Side-chain changes in a minibinder for a MoaD/ThiS family protein

The target is a MoaD/ThiS family protein from Bacillaceae.

Target sequence: MANYLKQENQLIVWPVLKEVTENDLFQGSIGLRARYDMTNKELLGSCLDAWKADKEKNYRLFLIRADGQVEISLNGTVKEAGIRNGDYLEIVVA

Starting binder sequence: DDNEVKGINTTVDKTEDGAIITVEVDDGEIIIEITIEKKEDGDYVLKEVIAKDKNGEELPMSIEIEKDGKTVFILLVIKNKEIFLLIRLN

Predicted complex (target, then binder):
Amino acid sequence: MANYLKQENQLIVWPVLKEVTENDLFQGSIGLRARYDMTNKELLGSCLDAWKADKEKNYRLFLIRADGQVEISLNGTVKEAGIRNGDYLEIVVA
Amino acid sequence: DDNEVKGINTTVDKTEDGAIITVEVDDGEIIIEITIEKKEDGDYVLKEVIAKDKNGEELPMSIEIEKDGKTVFILLVIKNKEIFLLIRLN
């Protein structure tokens, strides 16, 4: 992926909300611009807004990399969670 | 920021030979239609990507497609907006 960042505090993440973005044929995601200083709760909210997902449900957020997955605390920031540009995030209904 | 994507709405319509994914951006100012075709060997492939305005007129776009296994990354530049799409073909 080429570098399409416009500001030093930005990153692009690839969130997947399987309940909404997955079907019989494929799984889709939309790249979202985020900021390192936003909270992970704010990031989750932006992801849910993008797919108009049901905000009354409880969700868990996971950082997905080749060596495994790590649950992300919603109370921390994107930077504190170690999320980097191009990272895959998985959103799971709790 | 005029290149920020807002108001995304995604619709998937199954077809006989695949699917059409419609992504509405900026409350329908940009409408992206993505055609997925099921090949005879059972694999799904990206067939076509087009962009339209809210009047149905085709929009000029530049597109980059990058494939990594069953994952397709699509970068679209439409009306100076960068739209990043990922489709994992099952």
């Amino acid at each position: 992926m080429a570098n399409y960042l416009k500001q030093e505090n930005q990153l692009i993440v690839w969130p997947v909300l399987k309940e909404v973005t997955e079907n019989d044929l494929f799984q889709g995601s939309i790249g979202l611009r985020a900021r390192y200083d936003m909270t992970n709760k704010e990031l989750l909210g932006s992801c849910l807004d993008a797919w108009k997902a049901d905000k009354e449900k409880n969700y868990r957020l996971f950082l997905i990399r080749a060596d495994g997955q790590v649950e992300i605390s919603l109370n921390g920031t994107v930077k504190e969670a170690g999320i980097r540009n191009g990272d895959y995030l998985e959103i799971v209904v709790a | 920021d005029d290149n920020e994507v807002k108001g995304i709405n995604t619709t998937v319509d199954k077809t006989e030979d695949g699917a059409i994914i419609t992504v509405e951006v900026d409350d329908g100012e940009i409408i992206i239609e993505i055609t997925i075709e099921k090949k005879e060997d059972g694999d799904y492939v990206l067939k076509e990507v087009i962009a339209k305005d809210k009047n149905g007129e085709e929009l000029p776009m530049s597109i980059e497609i990058e494939k990594d296994g069953k994952t397709v990354f699509i970068l679209l530049v439409i009306k100076n907006k960068e739209i990043f799409l990922l489709i994992r073909l099952n």

None of these binders has been made or tested, so every structure and outcome here is a prediction.

We begin with a candidate that puts tryptophan in place of Tyr44, on the binder's fourth strand, and glutamate in place of Ile87, on its seventh. The predicted effect is neutral. Neither the starting design nor this candidate can be placed reliably on the target, so we have no contacts to compare. The start remains the running best.

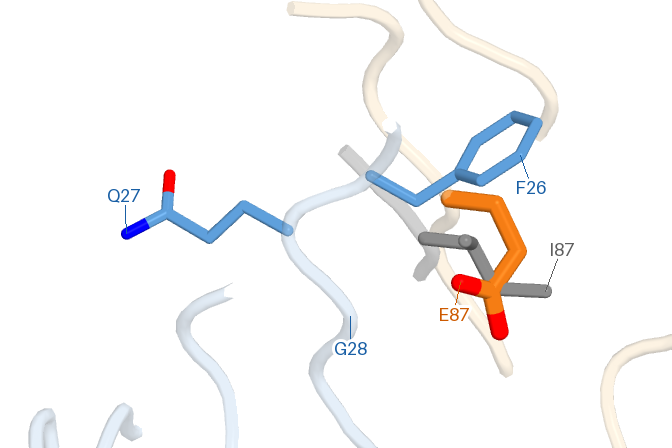
Glutamate in place of Ile87 near the target's Phe26, Gln27 and Gly28, with the old side chain gray, the new one orange and target residues blue. Dashes in these pictures mark polar contacts in a single prediction; a bond that most other predictions lack is treated as absent in the text.

Next comes leucine in place of Ile8, in a loop near the binder's amino terminus. It is expected neither to help nor to hurt. The leucine is modelled against the target's Ile30, Ala50 and Trp51, with a hydrogen bond between its backbone and that of Ala50. That nonpolar patch looks suitable for leucine, yet the contacts bring no advantage over the start.

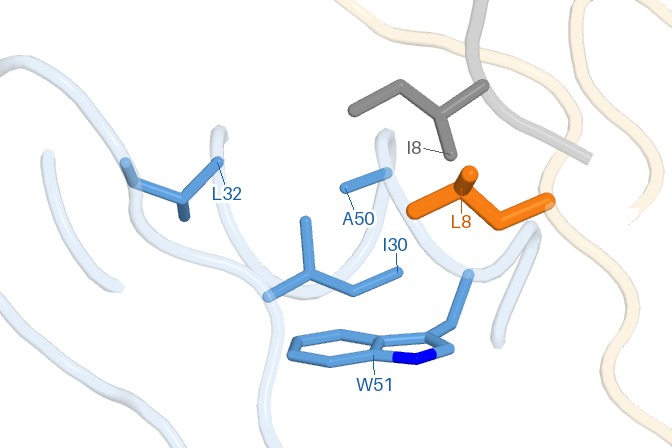
Leucine in place of Ile8, beside the target's Ile30, Ala50 and Trp51.

At the binder's other end, isoleucine in place of Asn90 leaves predicted binding about where it was. The new residue rests on the target's Leu25 and Phe26 and shares a backbone hydrogen bond with Leu25. Again, plausible hydrophobic contacts are not enough, and we keep the start.

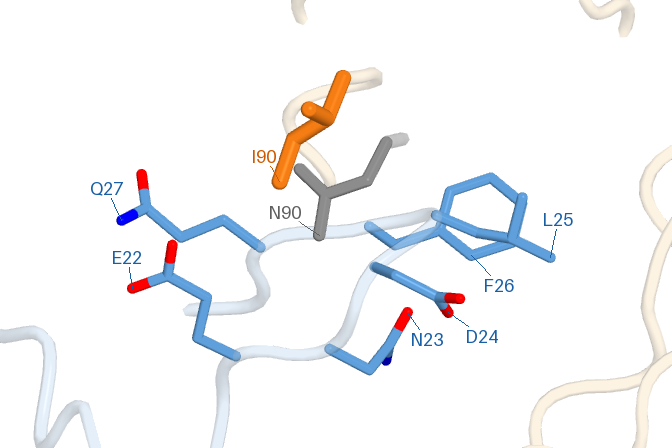
Isoleucine in place of Asn90, along the target stretch from Glu22 to Gln27.

Now take threonine in place of Ile21, on the binder's second strand, with phenylalanine in place of Ile87. This candidate is level with the running best by the score. Both new side chains lean on the target's Phe26, but without a dependable starting geometry we cannot say what they add or take away.

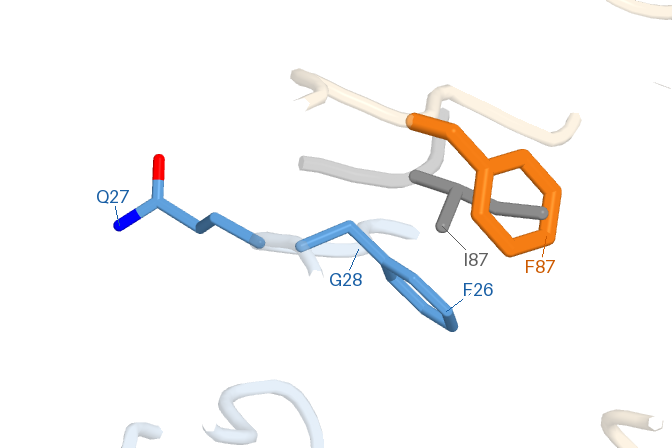
Phenylalanine in place of Ile87, with the target's Phe26, Gln27 and Gly28.

Two neighbours on the binder's seventh strand change together, with tryptophan in place of Phe84 and isoleucine in place of Leu85. The result is neither a better nor a poorer predicted binder. Both positions stay hydrophobic, and how the binder sits on the target remains uncertain.

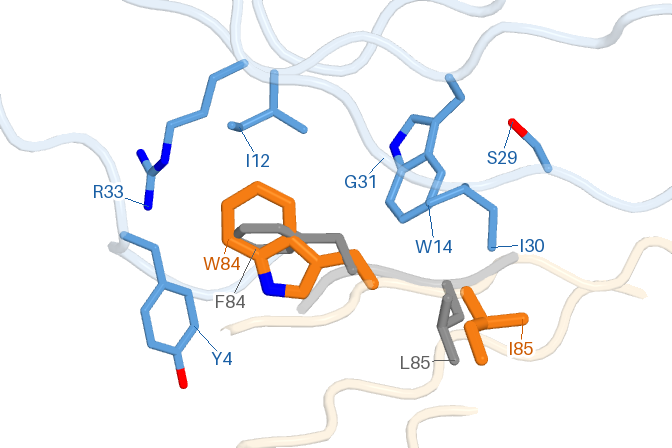
Tryptophan in place of Phe84 and isoleucine in place of Leu85, near the target's Tyr4, Ile12, Trp14 and Ile30.

Phenylalanine in place of both Ala19, on the binder's second strand, and Glu66, in one of its loops, makes little predicted difference. The ring at position 19 reaches the target's Leu25, while the one at position 66 finds no lasting partner. Neither is carried forward.

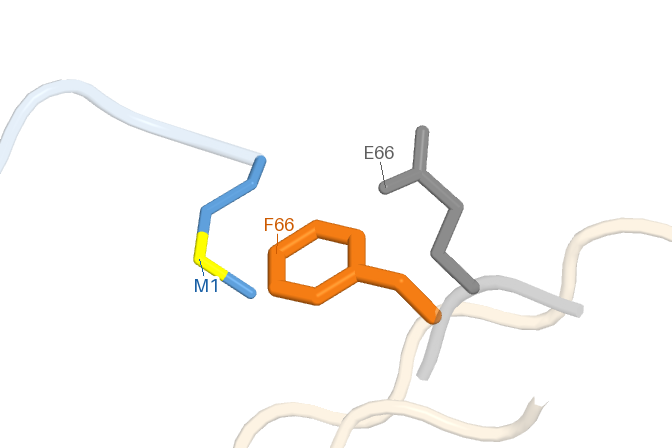
Phenylalanine in place of Glu66, shown with the target's Met1.

Consider threonine in place of Ile8 together with aspartate in place of Glu66. This pair is predicted to stabilize the complex. Where the start has no clear placement, the binder's Thr8 now lies against the target's Ile30 and Trp51 and hydrogen bonds to the backbone of Ala50 through both its own backbone and its hydroxyl. Leucine could not offer that side-chain bond. Asp66 has no consistent contact, so threonine is the likelier cause, although this candidate does not separate the two. Both mutations enter the running best.

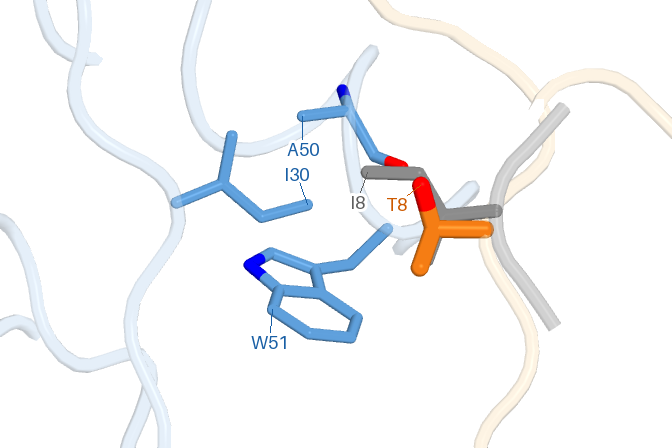
Threonine in place of Ile8 by the target's Ile30, Ala50 and Trp51, with the old binder superimposed on the new pose.

On that background we try serine in place of Leu85 and valine in place of Asn90. The predicted effect is strongly negative, and the binder no longer has a well-defined position. In the running best, Leu85 only grazes the target's Trp14, Ser29 and Ile30, whereas Asn90 hydrogen bonds to the target backbone at Asn23, Asp24 and Leu25. Valine cannot make the side-chain bonds, and serine may weaken the seventh strand. Either or both could be responsible.

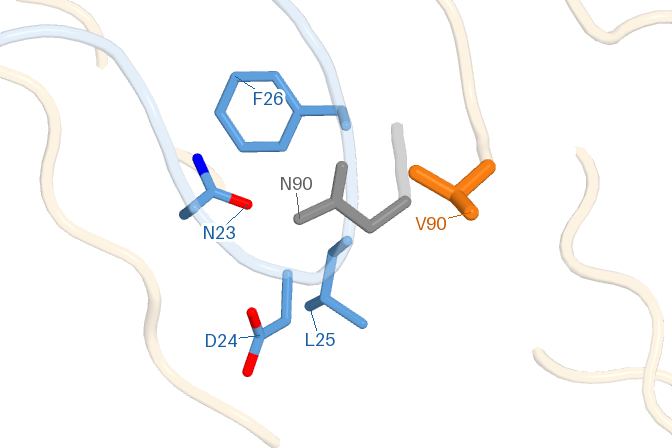
Valine in place of Asn90, next to the target's Asn23, Asp24, Leu25 and Phe26.

With aspartate in place of Phe84, we get a far poorer predicted binder. The phenylalanine nestles among the target's Tyr4, Ile12, Trp14 and Gly31, and its backbone pairs with Gly31. With aspartate, no trustworthy arrangement emerges. Presumably a short, charged side chain both leaves this largely nonpolar site unfilled and resists being taken out of water.

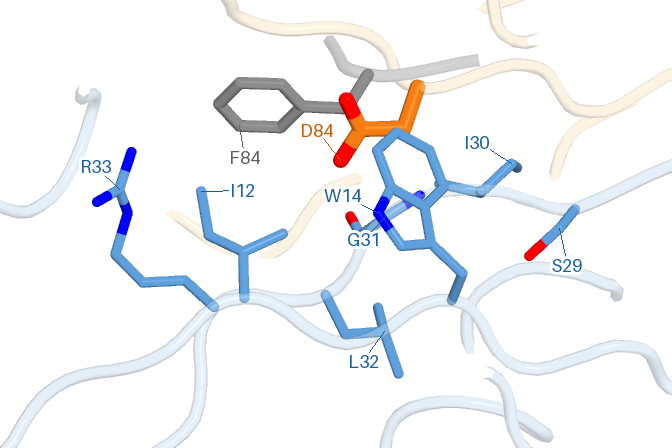
Aspartate in place of Phe84, overlaid on the earlier design's pose among the target's Ile12, Trp14 and Gly31.

Another candidate combines serine in place of Glu4, in the binder's amino-terminal loop, with proline in place of Leu89, on the seventh strand. It is expected to hurt. Serine removes a negative charge close to the target's Asp49 but makes no stable contact, and proline, like leucine, merely brushes the target's Leu25 and Phe26. Elsewhere, some packing is gained, but the binder's Val5, Thr8 and Thr10 lose their hold on the target's Ile30, Trp51 and Phe26, respectively. Proline generally fits strands poorly, though we cannot assign it the blame alone.

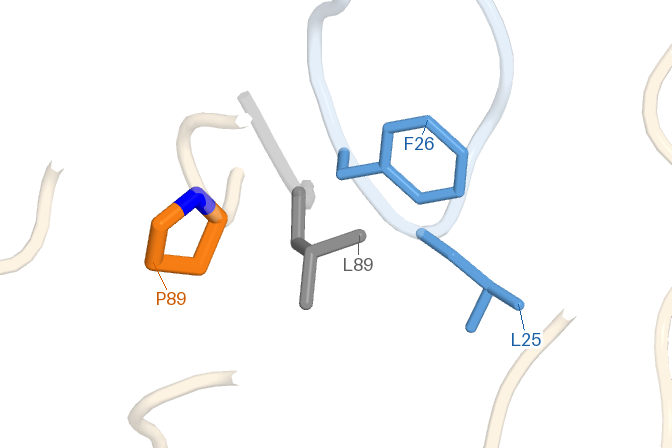
Proline in place of Leu89, near the target's Leu25 and Phe26.

What about aspartate in place of Glu82, also on the binder's seventh strand? Predicted binding is essentially unchanged. Either acid forms salt bridges with the target's Lys6 and Arg33, which suggests that side-chain length has some latitude when the charge is kept. Glutamate stays.

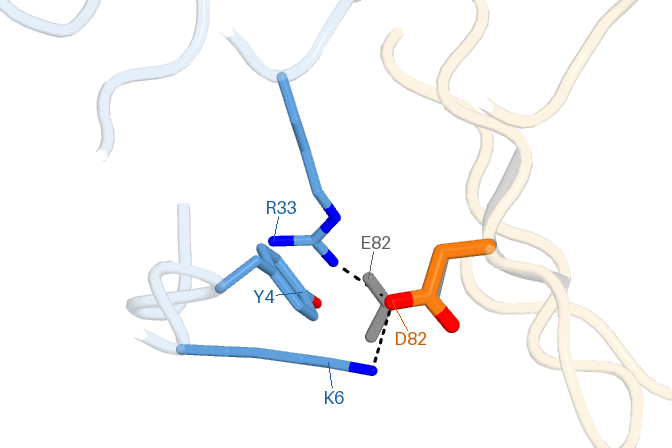
Aspartate in place of Glu82, with the target's Tyr4, Lys6 and Arg33.

Further along that strand, asparagine in place of Ile87 is predicted to destabilize the complex. Isoleucine sits against the target's Phe26, while asparagine only skims Gln27 and Gly28. Among other shifts, the binder's Thr10 also loses contact with Phe26. A reasonable reading is that this aromatic ring benefits from nonpolar cover, which a small amide supplies poorly.

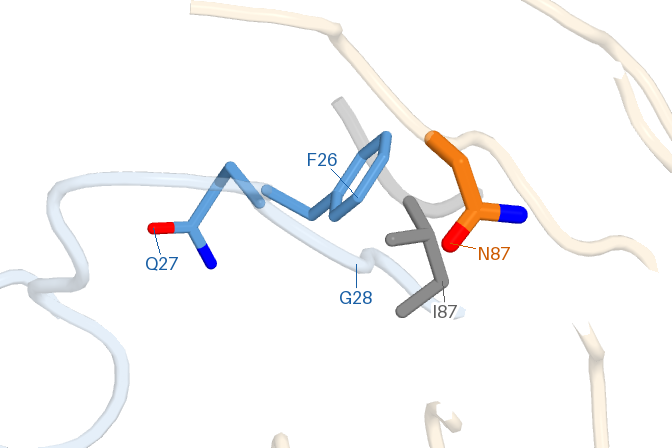
Asparagine in place of Ile87, beside the target's Phe26, Gln27 and Gly28.

We return to the amino-terminal loop with asparagine in place of Glu4, and the predicted effect is positive. Glutamate holds a negative charge near the target's Asp49. The neutral asparagine instead lies against the target's Leu32 and Arg33 and hydrogen bonds to the backbone of Arg33, while the binder's Gly7 gains a backbone bond with Asp49. Relief of repulsion and the new bonds probably both contribute. Serine also removes the charge, but it lacks these contacts and was tried only alongside proline. Asn4 joins the running best.

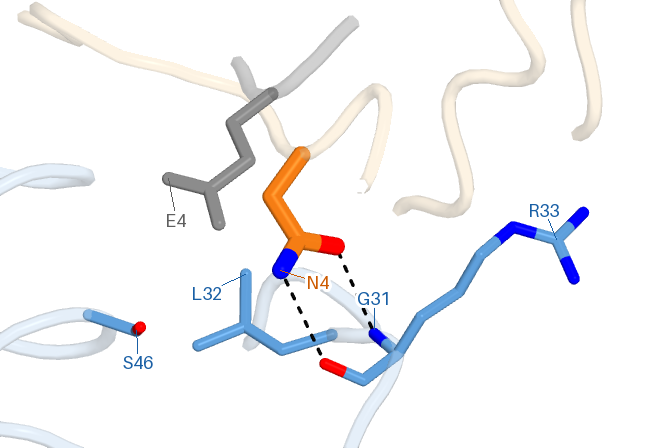
Asparagine in place of Glu4, near the target's Leu32, Arg33 and Ser46.

On the binder's sixth strand, leucine in place of Phe73 is about equal by the score. Phenylalanine touches the target's Met1 and Trp14. Leucine keeps only Trp14, and the binder's Phe84 loses a contact with the target's Arg33. Those lost contacts appear to count for little, but with nothing gained, we retain Phe73.

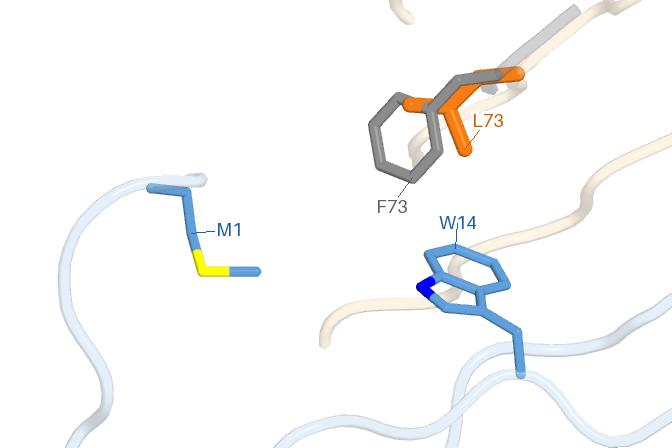
Leucine in place of Phe73, with the target's Met1 and Trp14.

Lysine in place of Arg88, on the seventh strand, has no appreciable predicted effect. Arginine's side chain hydrogen bonds to the target's Gln27 and lies against the target's Tyr88. Lysine gives up both interactions but preserves the backbone pairing with Gln27, so the backbone may be what matters most here. Arginine remains.

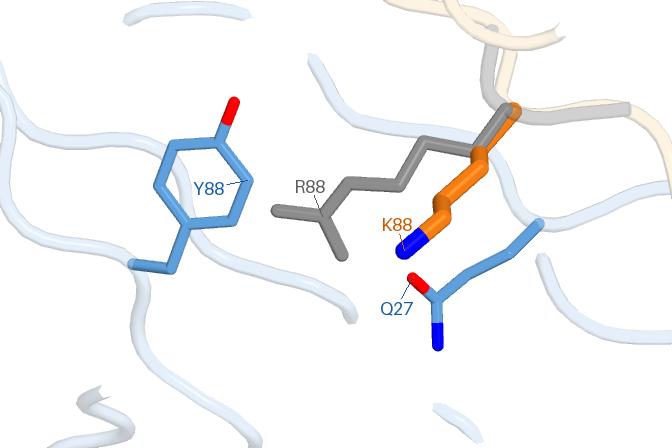
Lysine in place of the binder's Arg88, beside the target's Gln27 and Tyr88.

Now we put methionine in place of Thr8, and the candidate is inferior by the score. Methionine still meets the target's Ile30 and keeps the backbone bond to Ala50, but the hydroxyl's hydrogen bond and the packing against Trp51 are gone. Taken with the earlier leucine, this suggests that the site prefers a compact hydrogen-bond donor to a larger hydrophobic residue.

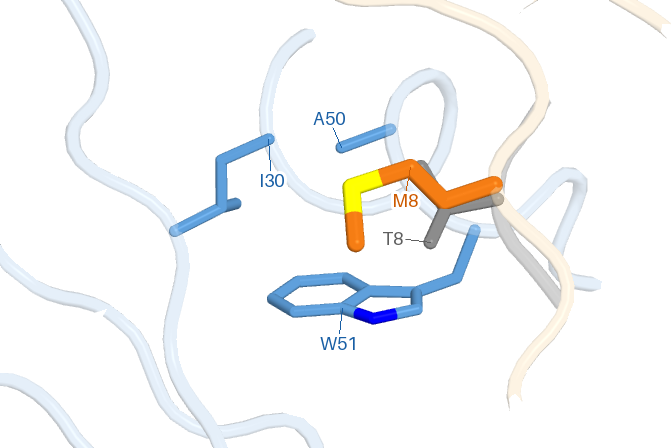
Methionine in place of Thr8, by the target's Ile30, Ala50 and Trp51.

In the same binder loop, leucine in place of Lys6 is expected to hurt a great deal. Lysine makes only glancing contact with the target's Asp49 and Ala50. Leucine settles against Asp49, and the binder's Asp2 gains a contact with the target's Arg33 and a salt bridge with Arg35. These contacts do not explain the loss. One possibility is that a positive charge near Asp49 is useful even without a salt bridge.

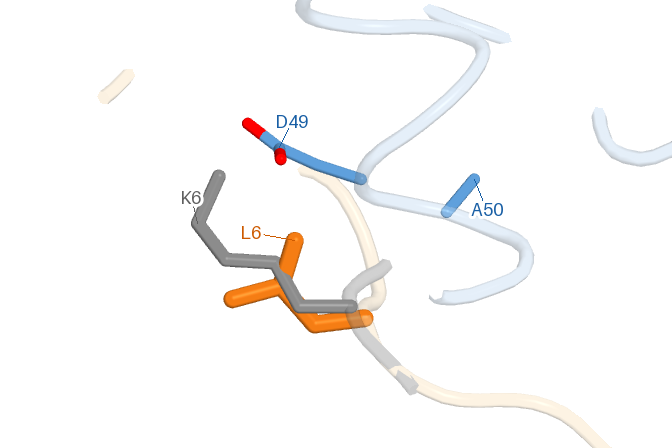
Leucine in place of Lys6, next to the target's Asp49 and Ala50.

Moving onto the binder's first strand, methionine in place of Thr10 gives a better predicted binder. In the running best, threonine hardly reaches the target's Phe26 and Trp51, whereas methionine packs against Thr21 and Phe26. Its longer, flexible, nonpolar side chain seems to span a gap that threonine leaves open. We carry Met10 forward.

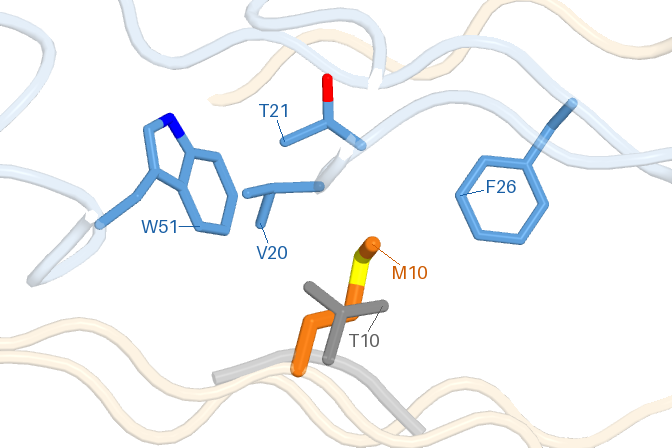
Methionine in place of Thr10, among the target's Val20, Thr21, Phe26 and Trp51.

For glutamine in place of Leu89, on the seventh strand, the predicted effect is negative. Leucine has only marginal contact with the target's Leu25 and Phe26, and glutamine actually packs against Phe26, as the binder's Ile36 now does. However, the binder's Met10 leaves the target's Thr21 and Phe26 for Gly28, and its Val12 leaves Phe26 for Asn23. The cost probably lies in this rearrangement, so a contact gained locally can mislead us. Leucine stays.

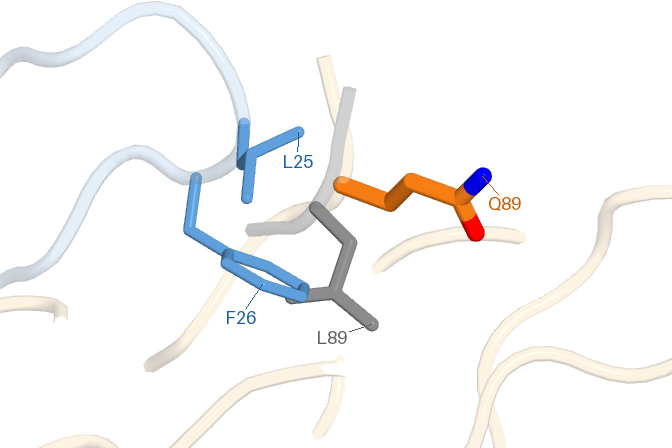
Glutamine in place of Leu89, with the target's Leu25 and Phe26.

The best design overall therefore has asparagine in place of Glu4, threonine in place of Ile8, methionine in place of Thr10 and aspartate in place of Glu66. It is a far better predicted binder than the start, and its interface is modelled with confidence.

Final binder sequence: DDNNVKGTNMTVDKTEDGAIITVEVDDGEIIIEITIEKKEDGDYVLKEVIAKDKNGEELPMSIEIDKDGKTVFILLVIKNKEIFLLIRLN

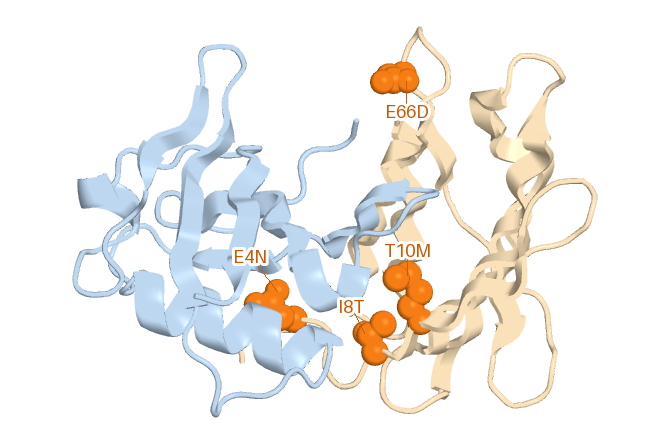
The whole final complex, with the target pale blue, the binder pale orange and the side chains that differ from the start as orange spheres.

So what does this target want from a binder? The predictions favor a strand that pairs with its backbone, here through the binder's Phe84, Leu86, Arg88 and terminal Asn90, which bond to the target's Gly31, Ser29, Gln27 and Leu25. They favor a large nonpolar ring at binder position 84, against the target's Tyr4, Ile12 and Trp14, with hydrophobic residues at positions 73 and 86 also covering Trp14. Either acid at position 82 can meet the target's Lys6 and Arg33, and position 88 accepts arginine or lysine.

Around the target's Phe26, the models favor a nonpolar cluster, supplied by the binder's Met10, Val12, Ile21 and Ile87, with enough length at position 10 to reach the target's Thr21. In the amino-terminal loop they favor small, neutral hydrogen bonders: asparagine at position 4 for the backbone of the target's Arg33, and threonine at position 8 for that of Ala50. The binder's Asp66 has no demonstrated role of its own.

The predictions argue against an acid at binder position 4 or 84, methionine at 8, leucine in place of Lys6, and polar amides at 87 or 89. Serine at 85, proline at 89 and valine at 90 also call for caution, although each appears only alongside another mutation.